Designing a minibinder for an Ignicoccus histidine kinase

The target, an Ignicoccus histidine kinase or one domain of it: MHDILILVKMLEVSSIMKENLVSCEPNCKIEKAIKLMAKNDVGSVVVERGRLVGIFTERDLVKALSKGVSLEAPIREVMSRDPIVALKDESLESIVHKMLERGVRHIPIVDSEGRPIGVISLKDVVRKLYIDCGNI

The starting design, a 76-residue helical minibinder: MSEEEKEIEELLEEMEGILEENPGITLEELQKQIKERFDKMEELLEEIEDEEIAFELQDRIDMTTVKVFYDFIQRN

In silico complex, binder last:
Amino acid sequence: MHDILILVKMLEVSSIMKENLVSCEPNCKIEKAIKLMAKNDVGSVVVERGRLVGIFTERDLVKALSKGVSLEAPIREVMSRDPIVALKDESLESIVHKMLERGVRHIPIVDSEGRPIGVISLKDVVRKLYIDCGNI
Amino acid sequence: MSEEEKEIEELLEEMEGILEENPGITLEELQKQIKERFDKMEELLEEIEDEEIAFELQDRIDMTTVKVFYDFIQRN
């Protein structure tokens, strides 16, 4: 008998965060970001240059394609700037609140110096709630 | 709108109304009802050939699922 209400309120970001950061630099091409997303089975690529600069998501890709942007273009031209971020010690409840209130599906996790260390996606949250519910 | 899209829309409406239609619902029963509908919508989504439509529906399915659980937690 697990009370998922307590688990959701007490779970730390590390319990659902992807272990491998998938990232590239602001001048990497969109086509490289697409390959990174496919290779790593993720819906976003963090954009960094020593610190978090932005995030490139599947939704950003859809927008870029609909506008006819060349896949040879640098990712900084189409990425989301100033993404909503979270710290490693934030609760799952706090993350879900940010996603719902701000309408975001990917939240980069940063350290105290602003360096990206991971990403939590809406799909990760759904899987955690769905899979843990099935293990009662 | 295809038959699959219409059925997904109906299932999303059912999910959005679960808490109001079942005010005393337990977490276990909520999980079961969500799982049944989520799994069905995922099956229907595989039948949708228009990738842009499928992408938007997948996003709505995920957001609705999280919102229903979040709302339950806030009420209890």

The binder's second helix lies against target Val126, Tyr130 and Cys133. Its third crosses a nonpolar patch of target Val96, Leu100 and Leu122, bordered by Arg59, Glu93, His97 and Arg105. No binder here was made or tested; all structures and binding effects are computed.

Each variant carries several replacements in the binder and is compared with the reference, the best design so far, beginning with the starting design.

True or false: K35F/F38Y would cost the binder some binding. In the second helix, Lys35 hydrogen-bonds to target Tyr130, and Phe38 rests on target Val126.

Prediction: False; it gains binding and becomes the reference. Phe35 lies against target Leu129 and Tyr130, while Tyr38 stays on Val126. Covering this largely nonpolar surface with a ring may outweigh the lost hydrogen bond, though neither replacement is tried alone.

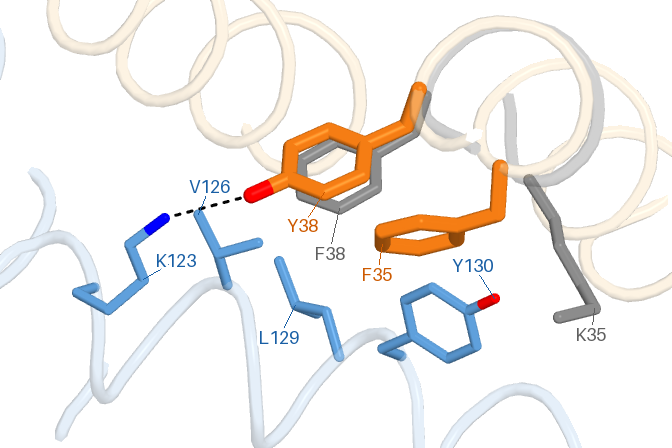
K35F/F38Y beside target Val126, Leu129 and Tyr130, with old side chains gray, new ones orange and target residues blue. Dashes in these pictures mark polar contacts in a single prediction; the discussion ignores those that don't recur across predictions.

Is Y38E/E52W/F69Y worse at binding than the reference? Tyr38 touches target Val126. In the third helix, Glu52 has no steady partner and Phe69 meets target Leu129.

Prediction: Yes, worse. The binder docks differently, with Glu38 on target Val62, Trp52 on Ile4 and Val126, and Tyr69 on Ile34 and Leu65. A charge at 38 may suit the original nonpolar surface poorly.

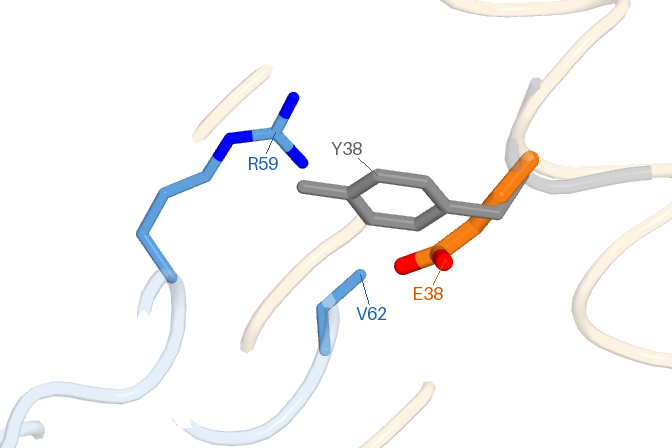
Y38E near target Arg59 and Val62, with the earlier binder superimposed.

Would E56Q/V66I make a stronger or weaker binder? In the third helix, Glu56 grazes target Arg59, and Val66 nestles among target Val96, Leu122 and Val125.

Prediction: Much weaker, with no reliable docking arrangement. Isoleucine may crowd a snug site, and glutamine gives up a negative charge near the arginine.

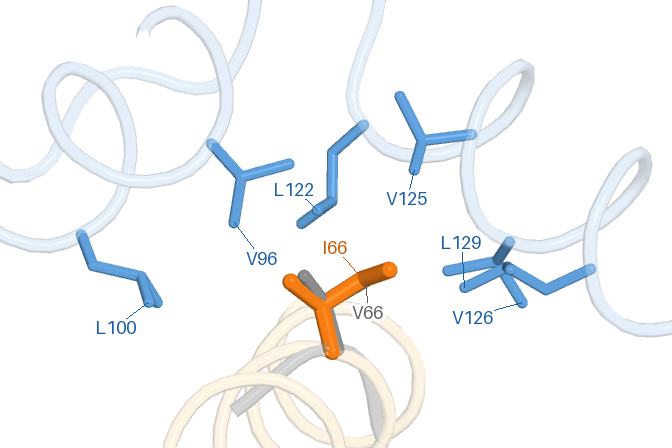
V66I among target Val96, Leu122 and Val125.

Does L27R/F35L/E56D compromise binding relative to the reference? Leu27, in the second helix, touches target Leu7; Phe35 covers target Leu129 and Tyr130; Glu56 just reaches target Arg59.

Prediction: Yes, severely, and the model cannot place the binder with confidence. A charge on a nonpolar contact, a lost ring and a shorter acid could each contribute.

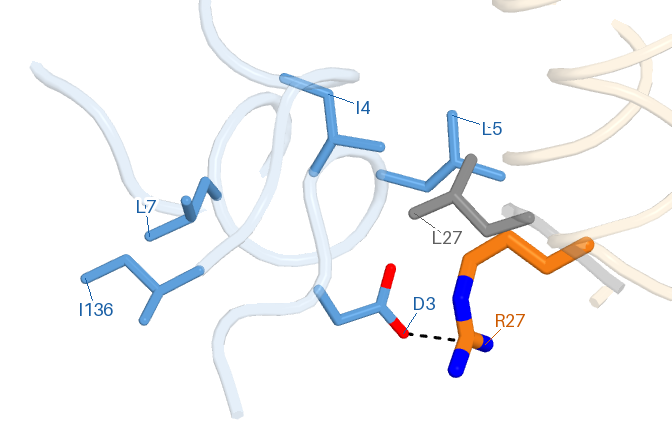
L27R near target Ile4, Leu5 and Leu7.

Should E52S/Q58M/D62E be considered a gain-of-binding variant? Along the third helix, Glu52 makes no lasting contact, Gln58 brushes target Lys123, and Asp62 lies on target Leu122 and Val126 while forming a salt bridge with Lys123.

Prediction: No, it loses binding. The binder shifts, leaving Ser52 free and Met58 skimming target Arg105. Glu62 pairs with Arg105 but approaches the like-charged target Glu58. Its extra length may fit the original site poorly.

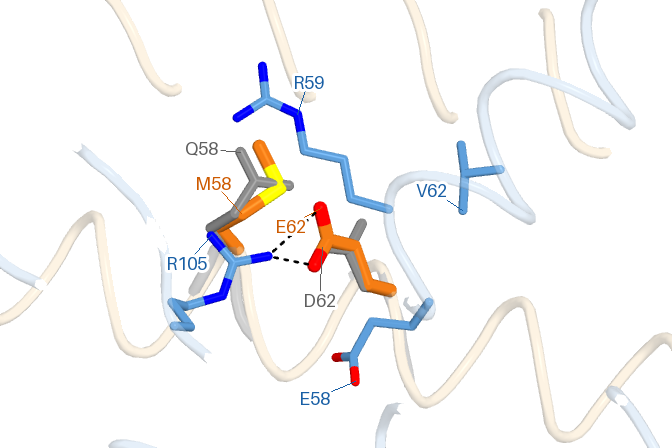
D62E and Q58M near target Glu58, Arg59 and Arg105, with the earlier binder superimposed.

True or false: Q31H/D62N/T65V would weaken binding. Gln31, in the second helix, touches target Cys133. Asp62 meets target Leu122, Val126 and Lys123, while nearby Thr65 has no steady contact in the reference.

Prediction: False; it gains a great deal and becomes the reference. His31 hydrogen-bonds to the backbone of target Leu129, Tyr130 and Gly134, plausibly capping the end of that helix. Asn62 loses the salt bridge but stays on Leu122 and Val126, and Val65 joins it on Val126. Less charge and polarity probably suit these nonpolar neighbors, though the credit cannot be divided.

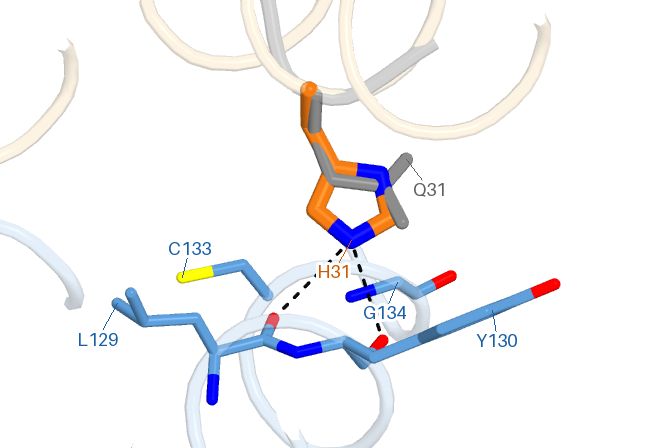
Q31H beside target Leu129, Tyr130, Cys133 and Gly134.

Is E28Q/F35I/K67G a poorer binder than the reference? Glu28, in the second helix, touches target Ile136; Phe35 covers target Leu129 and Tyr130; Lys67, in the third, grazes target Leu100.

Prediction: Yes, far poorer. Gln28 lets go, Ile35 keeps only Tyr130, and Gly67 remains marginal. Binder His31 also loses its bond to target Leu129, and Val65 leaves target Val126. Isoleucine probably covers less than the ring, and glycine may loosen the helix.

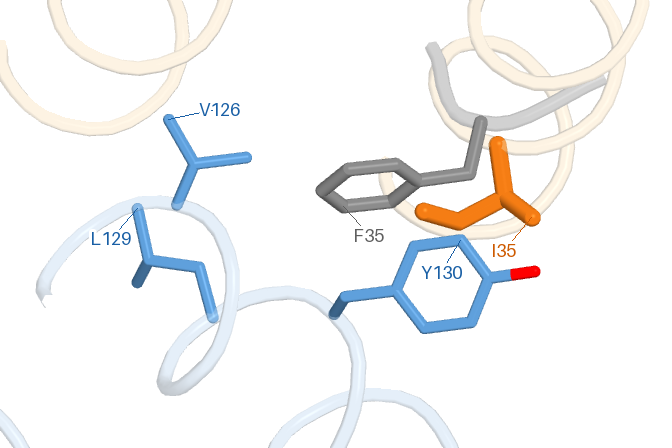
F35I beside target Val126, Leu129 and Tyr130.

If K67M/F69Q/Q74M were made, would you call the result stronger or weaker? Along the third helix, Lys67 brushes target Leu100, Phe69 rests on target Leu129, and Gln74 hydrogen-bonds to target Glu93.

Prediction: Weaker by a wide margin. Met67 adds little, Gln69 sets a polar group against Leu129, and Met74 cannot keep the hydrogen bond. The last two changes are plausible causes, and the binder's second helix also slips off target Ile136.

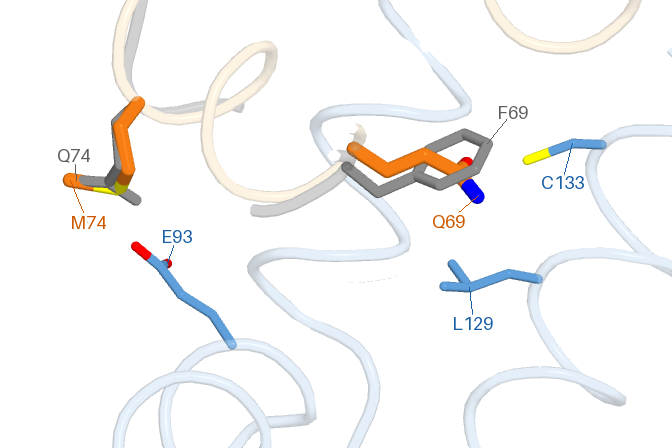
F69Q and Q74M near target Glu93, Leu129 and Cys133.

Does L27M/F55R/M63Q compromise binding? Leu27 touches target Ile4 and Ile136. In the third helix, Phe55 lies across target Glu58 and Arg59, and Met63 meets target Leu100, Arg105 and Leu122.

Prediction: Yes, greatly. In a changed orientation, Met27 meets target Leu71, Arg55 sits near the like-charged target Arg105, and Gln63 only skims target Glu58 and Lys123. Polar side chains at 55 and 63 probably forfeit useful packing.

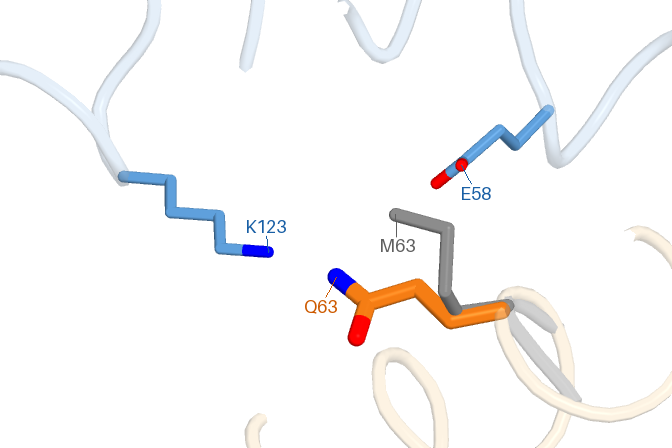
M63Q near target Glu58 and Lys123, with the earlier binder superimposed.

Should F35L/F55L/N62F count as a gain-of-binding variant? Phe35 covers target Leu129 and Tyr130, Phe55 target Glu58 and Arg59, and Asn62 target Leu122 and Val126.

Prediction: No, it loses heavily, and no dependable complex emerges. The leucines may cover too little surface, while phenylalanine may be too bulky at 62.

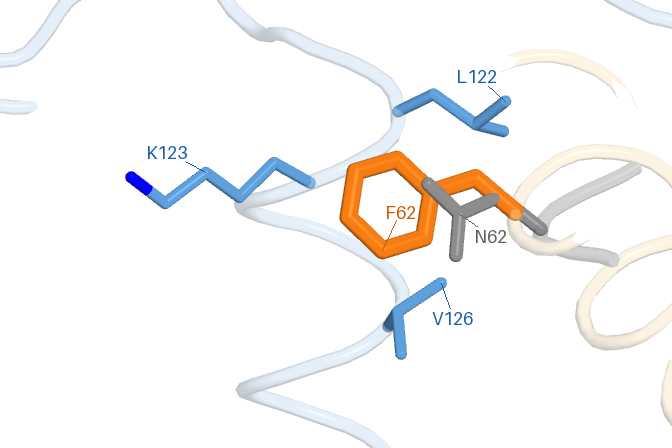
N62F beside target Leu122, Lys123 and Val126.

True or false: E28K/H31R/Y38K would cost the binder some binding. Glu28 touches target Ile136, His31 bonds to the target backbone around Tyr130, and Tyr38 lies on target Val126 and Tyr130.

Prediction: True, binding is lost. Lys28 finds no partner, Arg31 bonds only to the Tyr130 backbone, and Lys38 keeps only Val126. Binder Asp39 also loses its hydrogen bond to Tyr130. Flexible, charged chains seem to fit here less well than rings.

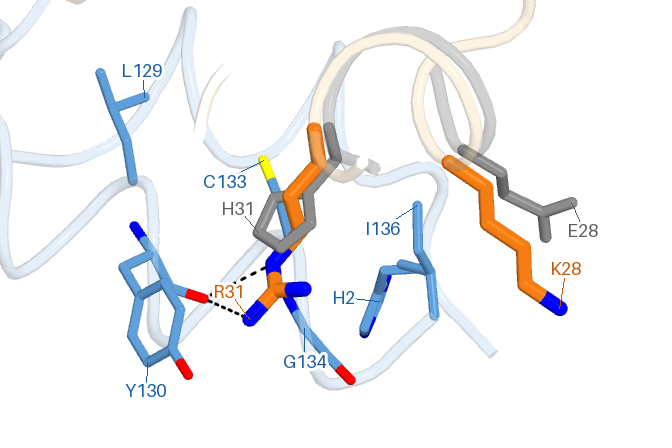
H31R and E28K near target Tyr130, Cys133, Gly134 and Ile136.

Is H31S/V65R worse at binding than the reference? His31 bonds to the backbone of target Leu129, Tyr130 and Gly134, and Val65 sits on target Val126.

Prediction: Yes, far worse, with no trustworthy placement. Serine may be too short to reach that backbone, and arginine brings bulk and charge to a small nonpolar contact.

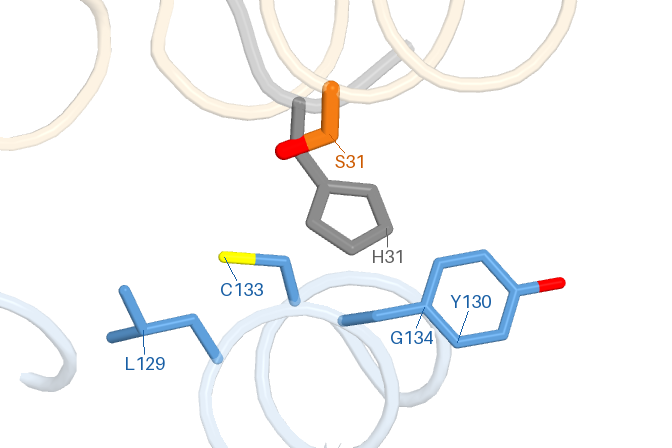
H31S beside target Leu129, Tyr130, Cys133 and Gly134.

Would you call F35K/N62E/F69L a stronger or weaker binder? Phe35 and Phe69 both touch target Leu129, Phe35 also meets Tyr130, and Asn62 lies on target Leu122 and Val126.

Prediction: Much weaker, and its position on the target is uncertain. Stripping both rings from Leu129 while putting a long acid at 62 probably undermines the nonpolar center.

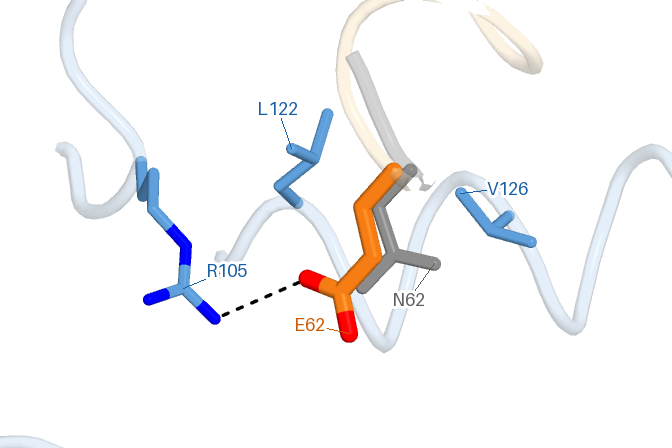
N62E near target Arg105, Leu122 and Val126.

Does H31Q/F55E/M63W compromise binding relative to the reference? His31 holds the target backbone around Tyr130, Phe55 lies on target Glu58 and Arg59, and Met63 meets target Leu100, Arg105 and Leu122.

Prediction: Yes, it does. Gln31 keeps only target Cys133, Glu55 has no steady contact, and binder Glu56 loses a salt bridge to Arg59. Trp63 reaches further, adding target Met99, Gly103 and Val104, but the losses elsewhere may outweigh this.

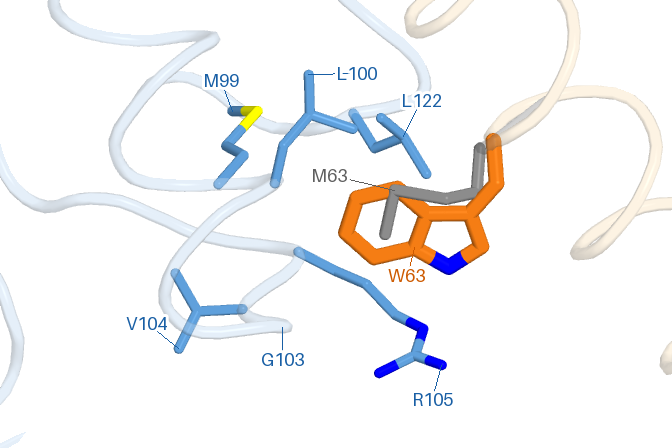
M63W among target Met99, Leu100, Gly103, Val104, Arg105 and Leu122.

Should M63W/V68T/I73V be considered a gain-of-binding variant? In the third helix, Met63 meets target Leu100, Arg105 and Leu122, Val68 has no steady partner, and Ile73 touches target Val8 and Lys9.

Prediction: Yes, it gains binding and becomes the reference. Trp63 again extends to target Met99, Gly103 and Val104, this time with binder His31 and Phe55 intact. Thr68 stays free and Val73 only grazes target Glu93, so the broad tryptophan ring is the likeliest contributor, although it is not tried alone.

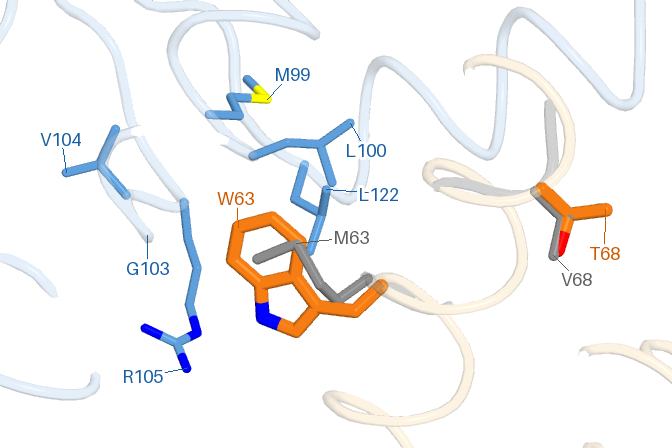
M63W and V68T, with target Met99, Leu100, Val104, Arg105 and Leu122.

True or false: F35T/D39E/K67L would weaken binding. Phe35 covers target Leu129 and Tyr130, Asp39 hydrogen-bonds to Tyr130, and Lys67 now rests on target Leu100.

Prediction: True, and by a lot. Glu39 and Leu67 keep their predecessors' contacts, but Thr35 misses Leu129, and binder Trp63 loses target Gly103. The missing ring is a likely cause, as every variant that gives up Phe35 fares far worse.

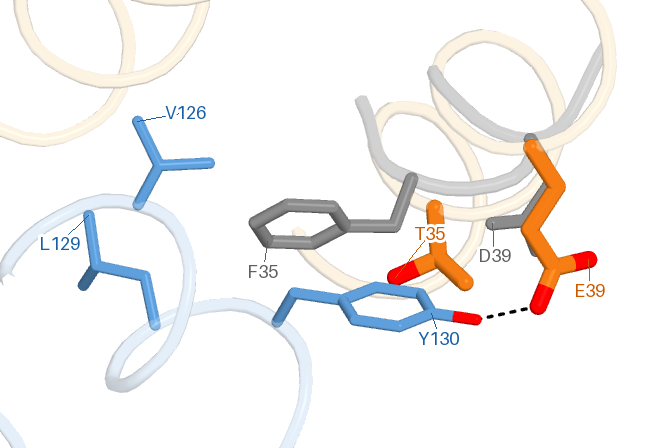
F35T and D39E beside target Val126, Leu129 and Tyr130.

The best design overall carries K35F/F38Y, Q31H/D62N/T65V and M63W/V68T/I73V. It is predicted to bind far better than the starting design, with a confidently modelled interface.

Its sequence: MSEEEKEIEELLEEMEGILEENPGITLEELHKQIFERYDKMEELLEEIEDEEIAFELQDRINWTVVKTFYDFVQRN

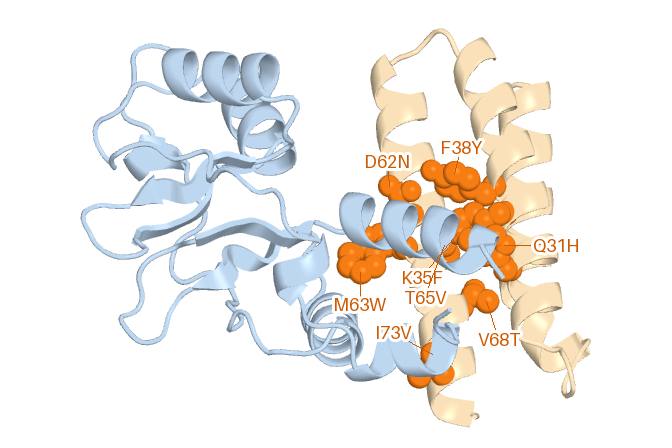
The final complex, with the target pale blue, the binder pale orange and side chains that differ from the start as orange spheres.

For this target, the predictions favor aromatic rings around a compact center. Binder Phe35, Tyr38 and Phe69 cover target Val126, Leu129 and Tyr130; Trp63 and Tyr70 cover the patch around target Leu100; and Phe55 lies across target Glu58 and Arg59. Between them, small uncharged side chains, Asn62, Val65 and Val66, fit against target Leu122, Val125 and Val126.

Around the rim, the models favor polar groups with specific partners: binder His31 for the target backbone near Gly134, Asp39 for target Tyr130, Glu56 and Asp59 for the target's Arg59 and Arg105, and Tyr70 and Gln74 for its His97 and Glu93. Since replacements come in groups, the warnings are inferences: avoid giving up the rings at 31, 35, 38, 55 and 69, enlarging 62, 65 or 66, and placing charge against the target's nonpolar center.